The antibody fragment in this story covers a patch of 4a-hydroxytetrahydrobiopterin dehydratase from Piscirickettsiaceae where a helix lies beside a strand and the loop that follows it. The surface offers hydrophobic side chains, accessible backbone and several charges. Every structure and binding effect described here is computed rather than measured.

Target: MNERWKVKSKPASLEARFEFDNFNNLRSFLDDLAEQADQLEHHPNISFGREHVSVIIYSQADELQEVDYSLAKGMDEAYQRFSNNS

Starting antibody: VH: EVQLVESGGGLVQPGGSLRLSCAASGFGYSIPSDNWVRQAPGKGLEWVSYISERGSSTYYADSVKGRFTISRDNAKNSLYLQMNSLRAEDTAVYYCARDVPVSDDTFYTDFILYWGQGTLVTVSS VL: DIVMTQSPLSLPVTPGEPASISCRSSQSLLFAFGIMLLDWYLQKPGQSPQLLIYLASNRLSGVPDRFSGSGSGTDFTLKISRVEAEDVGVYYCMQQIGGHTFGQGTRLEIK

Here is the predicted structure of the unmutated complex.
Amino acid sequence: MNERWKVKSKPASLEARFEFDNFNNLRSFLDDLAEQADQLEHHPNISFGREHVSVIIYSQADELQEVDYSLAKGMDEAYQRFSNNS
Amino acid sequence: EVQLVESGGGLVQPGGSLRLSCAASGFGYSIPSDNWVRQAPGKGLEWVSYISERGSSTYYADSVKGRFTISRDNAKNSLYLQMNSLRAEDTAVYYCARDVPVSDDTFYTDFILYWGQGTLVTVSS
Amino acid sequence: DIVMTQSPLSLPVTPGEPASISCRSSQSLLFAFGIMLLDWYLQKPGQSPQLLIYLASNRLSGVPDRFSGSGSGTDFTLKISRVEAEDVGVYYCMQQIGGHTFGQGTRLEIK
């Protein structure tokens, strides 16, 4: 899992921040994320500005589940596709 | 207490220059993106300029492009607008306005404008 | 640039009566997750603008429930179910999908 992700407890969650060079790439990332969240039936808590997106993936159980890690991985892959920062 | 306080307004001749400042306080450790918005006497609101959180991206309304420069000093929690080649139509109250997150439940936090009280710029002979 | 067009520009209202303000954008304001990046501001006489409604329909905490926002895509409406004297001022819609652009403003007055 990418080092941007922080594992939290009480409640169990994954947190990350994504940086973007421009709003169009950020918008594309969020559109992709919305589709992924719908497909997994697992919706993260999201905040964003014009150059960043912050996410919290809350576990649906007492501990992190495979779906939490799958969503985090999907976000990392979307970021690689839509970021100019690499 | 959250505050945005504009300063540096005043009377200036056409072709002159003026530098506006906006001091922010009470916003905690997060420094969001910032804007300048102006309102000519008896007129509506006109967005003037935007600067990103780190100052890496700036945007300007066509009416001021090439004459105005937005900048920020995050160590001082301050926003600036350098106004050059001023014209009579630049006469307005200038507001600094900060993009502030509004927390929502489960899907996302959006951002809104938090406004200062404004500073008057008068461009007149 | 995205052009925001408000109507009416002047709105005299008898106290206790409803009021409705229209805002139209030149482009869709639809953003990710089905949200509309449109906000409504009120500028009371002698004051800075203050937020009333964000994301087309969400009332900011402390805003009276007589204010409501609706609409989608390019067409948006702010409604006041029963106008009170304190509601006097200029109402602006603002888009934030491509920068920040304000409508011309609607001046609400008690007649």
């Amino acid at each position: 899992m990418n080092e941007r992700w922080k594992v939290k407890s009480k409640p169990a969650s994954l947190e990350a921040r994504f940086e973007f060079d421009n709003f169009n790439n950020l918008r594309s990332f969020l559109d992709d994320l919305a589709e992924q969240a719908d497909q997994l039936e697992h919706h993260p808590n999201i905040s964003f500005g014009r150059e960043h997106v912050s996410v919290i993936i809350y576990s649906q159980a007492d501990e992190l589940q495979e779906v939490d890690y799958s969503l985090a991985k999907g976000m990392d892959e979307a970021y690689q596709r839509f970021s100019n920062n690499s | 207490e959250v505050q945005l306080v504009e300063s540096g307004g005043g009377l200036v001749q056409p072709g002159g220059s003026l530098r506006l400042s906006c001091a922010a306080s009470g916003f905690g450790y997060s420094i969001p993106s910032d804007n300048w918005v102006r309102q000519a006497p008896g007129k509506g609101l006109e967005w003037v300029s935007y600067i990103s959180e780190r100052g890496s991206s700036t945007y300007y309304a066509d009416s001021v492009k090439g004459r105005f420069t937005i900048s920020r000093d995050n160590a001082k929690n301050s926003l600036y607008l350098q106004m050059n080649s001023l014209r009579a139509e630049d006469t307005a109250v200038y507001y600094c306005a900060r993009d502030v997150p509004v927390s929502d439940d489960t899907f996302y936090t959006d951002f809104i404008l938090y406004w200062g009280q404004g500073t008057l710029v008068t461009v007149s002979s | 640039d995205i052009v925001m067009t408000q109507s009416p520009l002047s709105l005299p209202v008898t106290p206790g009566e409803p009021a409705s303000i229209s805002c139209r954008s030149s482009q869709s304001l639809l953003f990710a997750f089905g949200i509309m990046l449109l906000d409504w501001y009120l500028q009371k006489p002698g004051q800075s603008p203050q937020l009333l409604i964000y994301l087309a329909s969400n009332r900011l905490s402390g805003v009276p429930d007589r204010f409501s926002g609706s609409g989608s895509g390019t067409d948006f409406t702010l409604k006041i179910s029963r106008v009170e004297a304190e509601d006097v001022g200029v109402y602006y819609c603002m888009q934030q999908i491509g920068g920040h652009t304000f409508g011309q403003g609607t001046r609400l007055e008690i007649k």

Numbering runs sequentially along each chain. At the start, light-chain Phe31, Ala32 and Phe33 in the CDR-L1 loop gather around Leu30 of the target helix. Heavy-chain CDR-H3 pairs its backbone with target Ile46 and Phe48, while CDR-H2 reaches target Arg17, Glu51 and His52. Each mutant is compared with the parent, meaning the best design so far.

## Mutant 1: Asparagine and tyrosine

What does heavy-chain p.Ser52Asn + light-chain p.Phe31Tyr do?

Prediction: It scores below the parent. Heavy-chain Ser52 hydrogen-bonds to target Glu51, and light-chain Phe31 nestles among target Phe23, Arg27, Leu30 and Phe48. A hydroxyl may suit that largely hydrophobic site poorly, but the mutant cannot be placed reliably, and either substitution could be responsible.

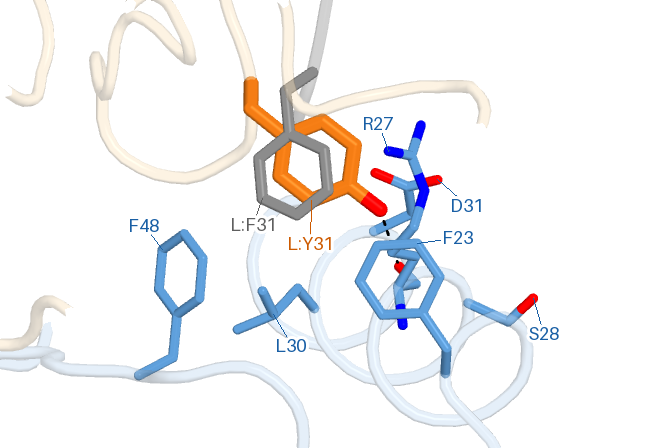
Light-chain p.Phe31Tyr, with the old side chain gray, the new one orange, and target residues including Phe23, Arg27, Leu30 and Phe48 blue. In every panel, a dashed line is a polar contact in that particular model; a bond that most other predictions lack is treated as absent in the text.

## Mutant 2: A charge reversal

How does heavy-chain p.Glu53Lys + light-chain p.Phe33His fare?

Prediction: The pair is predicted to weaken binding. In the parent, heavy-chain Glu53 forms a salt bridge with target Arg17, which lysine would probably repel. Histidine also brings polarity where light-chain Phe33 meets target Leu30, Leu33, Ala34 and Ile46. Without a dependable pose, both explanations remain inferences.

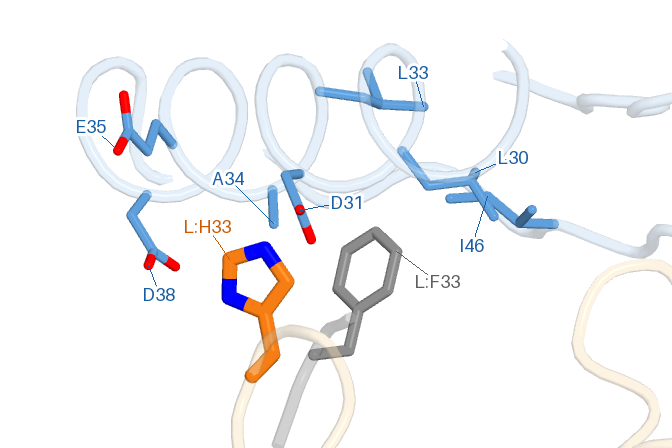
Light-chain p.Phe33His, overlaid on the parent's pose near target Leu30, Leu33, Ala34 and Ile46.

## Mutant 3: Threonine beside the strand

What follows from heavy-chain p.Tyr108Thr?

Prediction: It scores level with the parent, which stays. Tyrosine's packing against target Ile46 gives way to a hydrogen bond with target Ser47, while heavy-chain Phe107 loses its backbone bond to target Ile46. The changes appear to cancel.

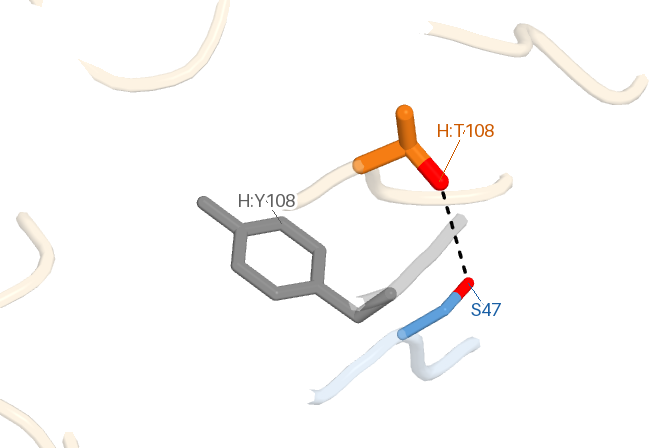
Heavy-chain p.Tyr108Thr beside target Ser47, with the parent overlaid on the new pose.

## Mutant 4: Bulk in both CDR3 loops

What happens with heavy-chain p.Pro101Tyr + light-chain p.Gly99Leu?

Prediction: This is a predicted gain, and the mutant becomes the parent. Heavy-chain Pro101 has no consistent target contact, whereas tyrosine both leans on and hydrogen-bonds to target His52. Light-chain position 99 only grazes target Arg50 before and after. Tyrosine seems the likelier contributor, though it is not tested alone. The gain comes despite light-chain Ile97 and His100 losing contact with target Arg27 and Arg50, respectively.

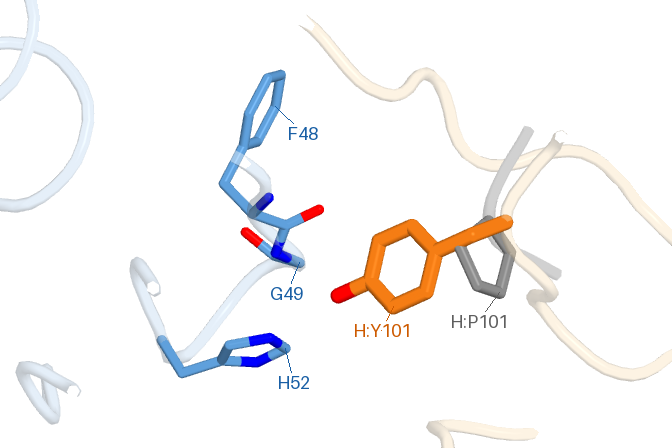
Heavy-chain p.Pro101Tyr with target Phe48, Gly49 and His52.

## Mutant 5: Leucine for a ring

How does light-chain p.Phe31Leu compare?

Prediction: Computed binding is essentially unchanged, and the parent is kept. Leucine still meets target Arg27, Leu30 and Phe48, though not Phe23. Light-chain Ile97 regains target Arg27, while light-chain Phe33 lets go of target Leu30. A sizeable hydrophobic side chain apparently suffices here, even without a ring.

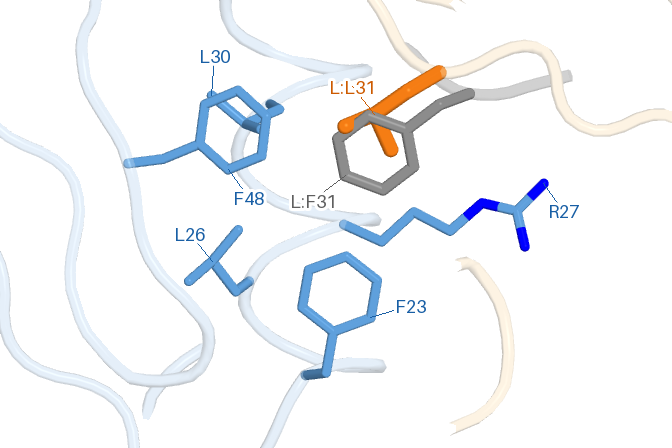
Light-chain p.Phe31Leu among target Phe23, Arg27, Leu30 and Phe48.

## Mutant 6: Two larger side chains

What comes of heavy-chain p.Ser52Tyr + light-chain p.Ala32Arg?

Prediction: The mutant scores far below the parent. Heavy-chain Ser52 rests against target Glu51, and light-chain Ala32 against target Leu30 and Asp31. Arginine might have paired with that aspartate, but either bulky replacement could crowd a close contact. No trustworthy pose emerges to settle it.

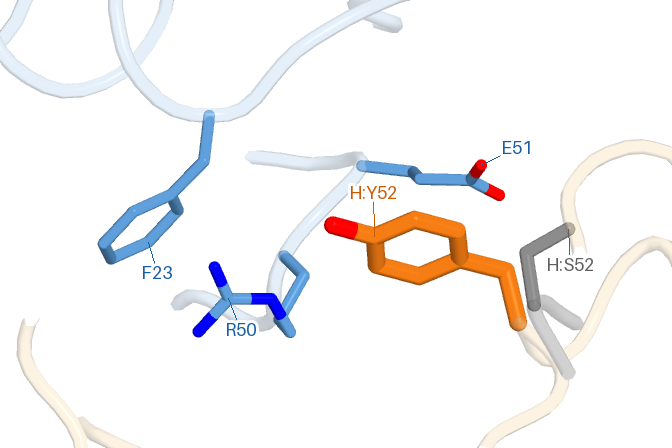
Heavy-chain p.Ser52Tyr, overlaid on the parent's pose with target Phe23, Arg50 and Glu51.

## Mutant 7: Lysine and valine

Where does heavy-chain p.Ser52Lys + light-chain p.Leu99Val land?

Prediction: It brings a large predicted loss. Light-chain Leu99 only brushes target Arg50, so suspicion leans toward heavy-chain position 52. Lysine may be too long there, despite a charge that complements target Glu51. The mutant's placement is uncertain, however, and the substitutions are not separated.

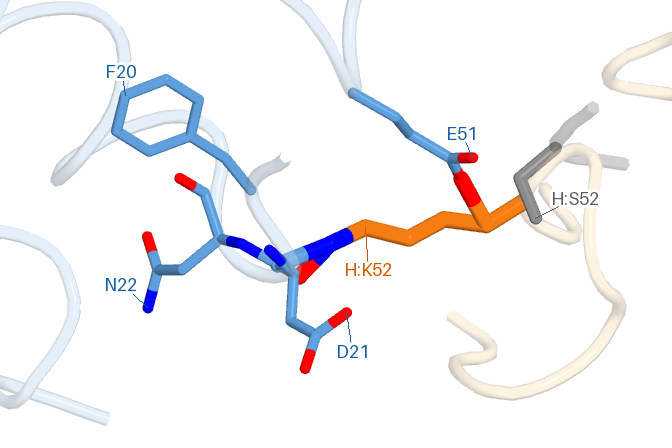
Heavy-chain p.Ser52Lys with target Phe20, Asp21, Asn22 and Glu51.

## Mutant 8: Neighbors in CDR-L1

What is the effect of light-chain p.Ala32Pro + p.Phe33Ser?

Prediction: The combination is computed to be strongly unfavorable. Proline restricts the backbone where alanine meets target Leu30 and Asp31. Serine, small and polar, probably cannot replace the ring's packing against target Leu30, Leu33, Ala34 and Ile46. With no settled pose, this mutant alone cannot distinguish the two effects.

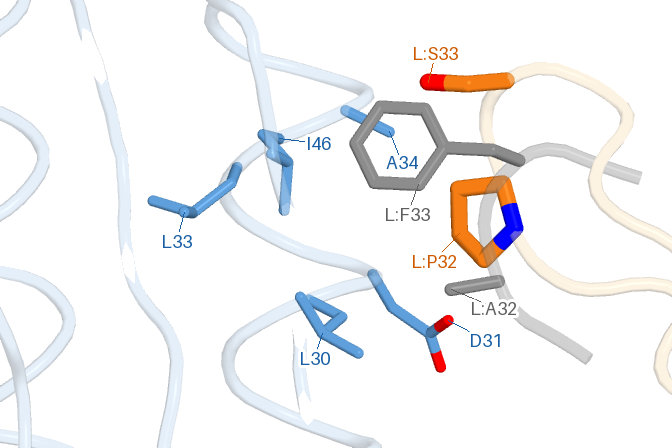
Light-chain p.Ala32Pro + p.Phe33Ser with target Leu30, Asp31, Leu33, Ala34 and Ile46.

## Mutant 9: Lysine and alanine

How does heavy-chain p.Arg54Lys + light-chain p.Phe31Ala turn out?

Prediction: It is predicted to weaken binding sharply. Lysine keeps the charge that heavy-chain Arg54 uses to pair with target Glu19. Alanine is the more drastic change, removing the ring that lies between the target's helix and its Phe48. An unfilled hollow is a plausible cause, although the new contacts cannot be resolved.

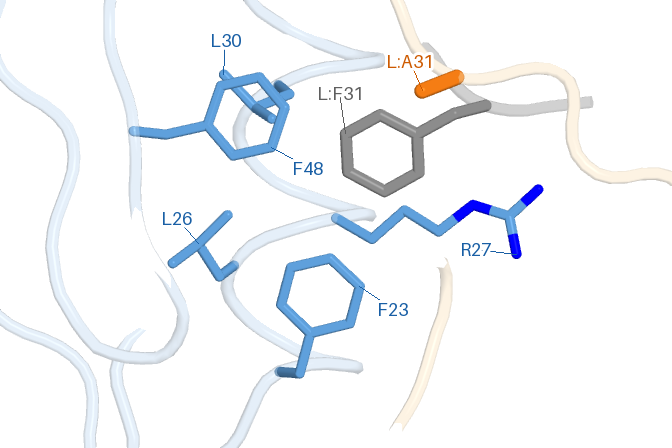
Light-chain p.Phe31Ala among target Phe23, Arg27, Leu30 and Phe48.

## Mutant 10: Two smaller residues

What about heavy-chain p.Arg54Gly + light-chain p.Phe33Val?

Prediction: The result is a computed tie, so the parent stands. Glycine gives up the salt bridge to target Glu19 but also removes a positive charge near target Arg17, perhaps an even trade. Valine keeps target Ala34, loses the ring's other partners, and adds packing and a backbone hydrogen bond with target Asp31. Light-chain Phe31 may also compensate, through new contacts with target Leu26 and Arg27.

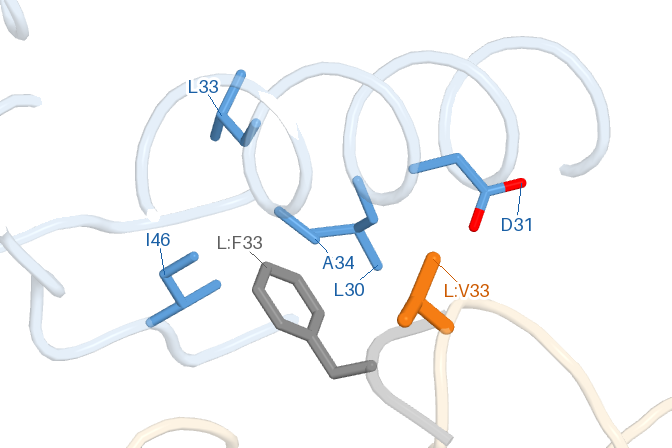
Light-chain p.Phe33Val near target Leu30, Asp31, Ala34 and Ile46.

## Mutant 11: Aliphatic for aromatic

What does heavy-chain p.Tyr101Leu + light-chain p.Phe31Val change?

Prediction: A large predicted loss follows. Leucine cannot reproduce tyrosine's hydrogen bond to target His52, and valine may be too short to span target Phe23, Leu30 and Phe48. Either could matter, and the mutant finds no convincing position on the target.

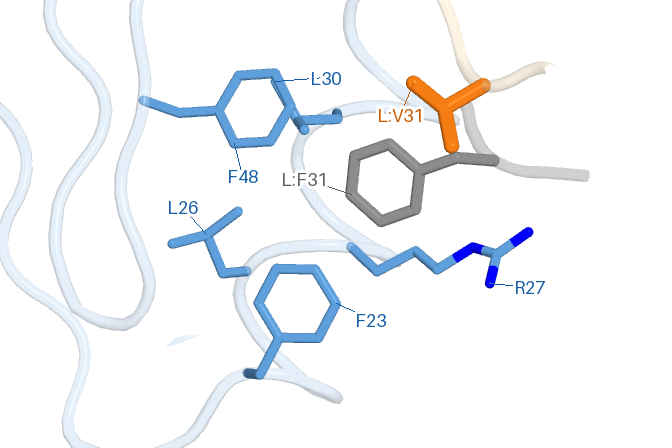
Light-chain p.Phe31Val with target Phe23, Arg27, Leu30 and Phe48.

## Mutant 12: A phenylalanine in each chain

How does heavy-chain p.Phe111Val + light-chain p.Phe31Tyr perform?

Prediction: It scores far below the parent. Both original rings touch target Phe48, and heavy-chain Phe111 also covers target Gly49. Shrinking one and making the other more polar may disrupt a shared hydrophobic cluster, though the pose is unreliable. Light-chain Tyr31 has now appeared in two losses, neither time alone.

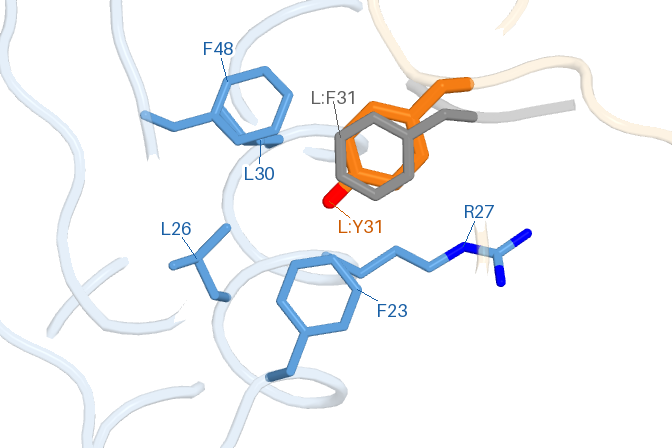
Light-chain p.Phe31Tyr near target Phe23, Leu26, Leu30 and Phe48.

## Mutant 13: An amide at the helix

What does light-chain p.Phe31Gln do by itself?

Prediction: It is computed to be unfavorable. Glutamine hydrogen-bonds to target Arg27 and still touches target Leu30, but loses target Phe23 and Phe48. The backbone bond from light-chain Leu30 to target Arg27 also disappears. Since leucine is tolerated at this position, hydrophobic packing seems worth more than the new polar contact.

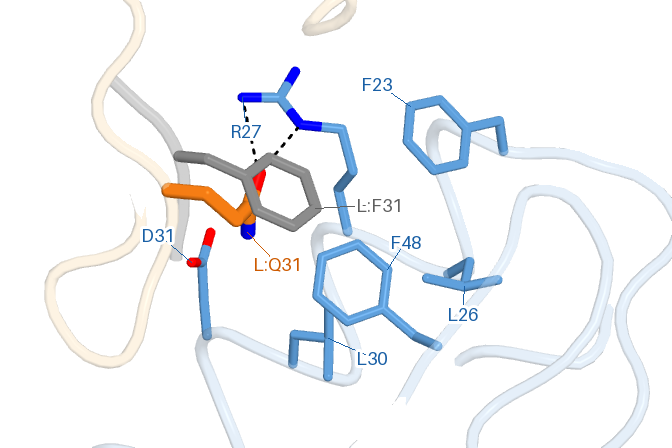
Light-chain p.Phe31Gln among target Phe23, Arg27, Leu30 and Phe48.

## Mutant 14: Isoleucine and aspartate

Where does heavy-chain p.Thr109Ile + light-chain p.Gly98Asp stand?

Prediction: It scores about even and is not carried forward. Heavy-chain position 109 trades a backbone bond to target Ile46 and contact with target Ser47 for packing against target Phe48. Heavy-chain Thr106 and Asp110 gain backbone bonds to target Ile46 and Phe48, respectively, suggesting that the loop adjusts to preserve its pairing. The new aspartate makes no lasting target contact.

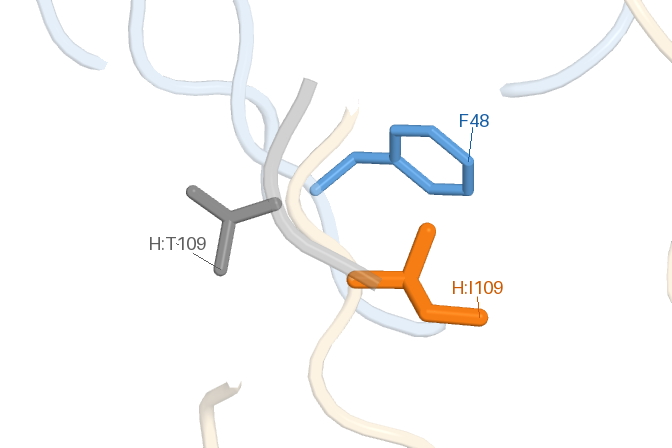
Heavy-chain p.Thr109Ile beside target Phe48, with the parent overlaid on the new pose.

## Mutant 15: Proline alone

What happens with only light-chain p.Ala32Pro?

Prediction: It is predicted to strengthen binding greatly, and becomes the parent. Proline keeps alanine's contacts with target Leu30 and Asp31 and adds target Arg27. Its ring may also hold CDR-L1 in a shape that fits the helix. In hindsight, mutant 8's loss probably comes from the serine, alone or in combination.

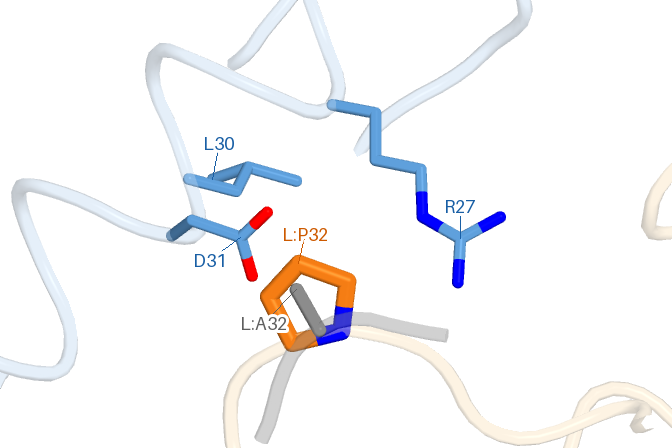
Light-chain p.Ala32Pro with target Arg27, Leu30 and Asp31.

## Mutant 16: Neighbors in CDR-H3

How does heavy-chain p.Thr106Asn + p.Phe107Leu fare?

Prediction: It scores above the parent and replaces it. Heavy-chain Phe107 by now only skims target Ile46, whereas leucine forms a backbone bond with it and rests against target Asn45. Heavy-chain Thr109 gains a hydrogen bond to target Ser47. Heavy-chain position 106 stays peripheral, but either substitution could help the loop settle along the strand.

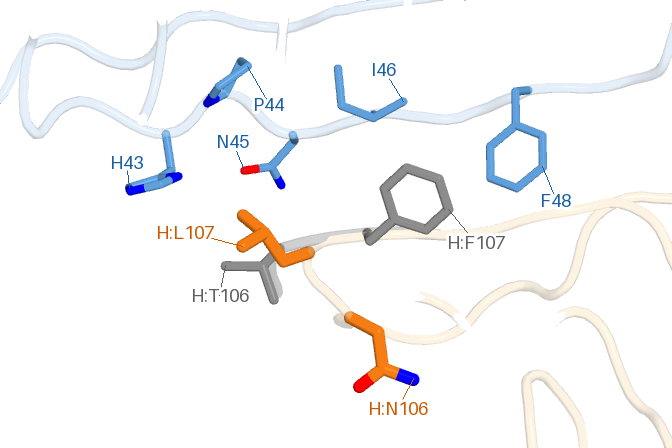
Heavy-chain p.Thr106Asn + p.Phe107Leu with target His43, Asn45, Ile46 and Phe48.

## Mutant 17: Alanine beside the strand

What follows from heavy-chain p.Thr109Ala?

Prediction: The outcome is a predicted loss. Alanine keeps the backbone bond to target Ile46 but loses the one to target Phe48, along with the hydrogen bond to target Ser47. Nearby packing shifts too, with heavy-chain Asp110 and light-chain Ile35 leaving target Phe48. Isoleucine was tolerated in an earlier parent, alongside another substitution, so threonine's branched shape may matter as well as its hydroxyl.

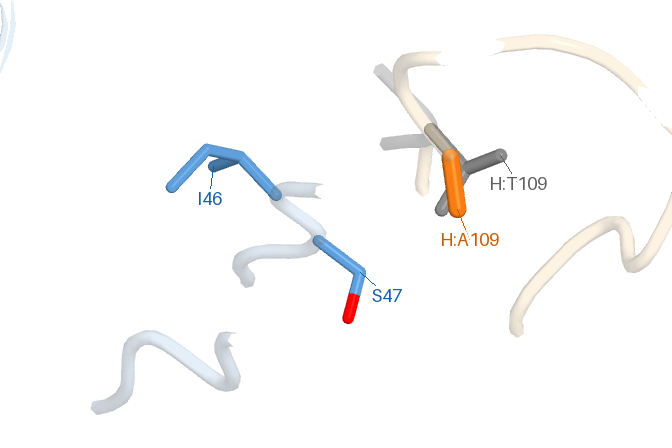
Heavy-chain p.Thr109Ala beside target Ile46 and Ser47.

## The resulting antibody

Mutant 16 is the best overall and scores far above the start. It carries heavy-chain p.Pro101Tyr + p.Thr106Asn + p.Phe107Leu and light-chain p.Ala32Pro + p.Gly99Leu, and its interface is confidently predicted.

Final antibody: VH: EVQLVESGGGLVQPGGSLRLSCAASGFGYSIPSDNWVRQAPGKGLEWVSYISERGSSTYYADSVKGRFTISRDNAKNSLYLQMNSLRAEDTAVYYCARDVYVSDDNLYTDFILYWGQGTLVTVSS VL: DIVMTQSPLSLPVTPGEPASISCRSSQSLLFPFGIMLLDWYLQKPGQSPQLLIYLASNRLSGVPDRFSGSGSGTDFTLKISRVEAEDVGVYYCMQQIGLHTFGQGTRLEIK

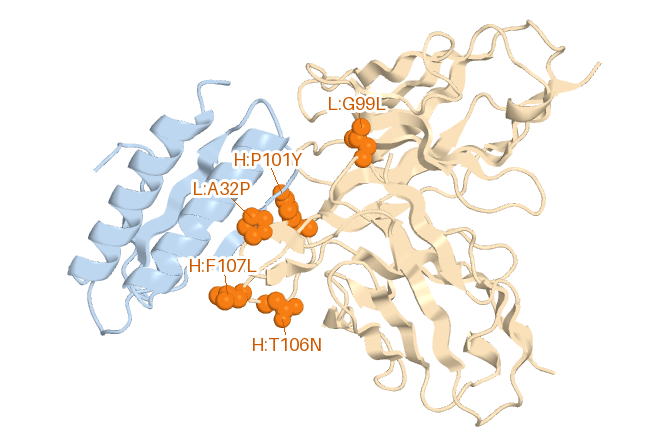
The whole final complex, with the target pale blue, the antibody pale orange and side chains that differ from the start as orange spheres.

## What this target wants

At the target helix, the predictions favor a hydrophobic CDR-L1: phenylalanine or leucine at light-chain position 31, proline at 32 and phenylalanine at 33, where valine is tolerated in one pairing.

Along the strand, they favor CDR-H3 backbone bonds to target Ile46 and Phe48, supplied by heavy-chain Leu107 and Thr109. Beyond it, heavy-chain Tyr101 offers a ring and a hydrogen bond to target His52, heavy-chain Phe111 covers target Gly49 and Arg50, and acidic heavy-chain Glu53 pairs with target Arg17.

The predictions disfavor glutamine at light-chain position 31 and alanine at heavy-chain position 109. Paired substitutions also argue, less directly, against enlarging heavy-chain Ser52, reversing the charge of heavy-chain Glu53, placing alanine, valine or tyrosine at light-chain position 31, or making light-chain position 33 polar.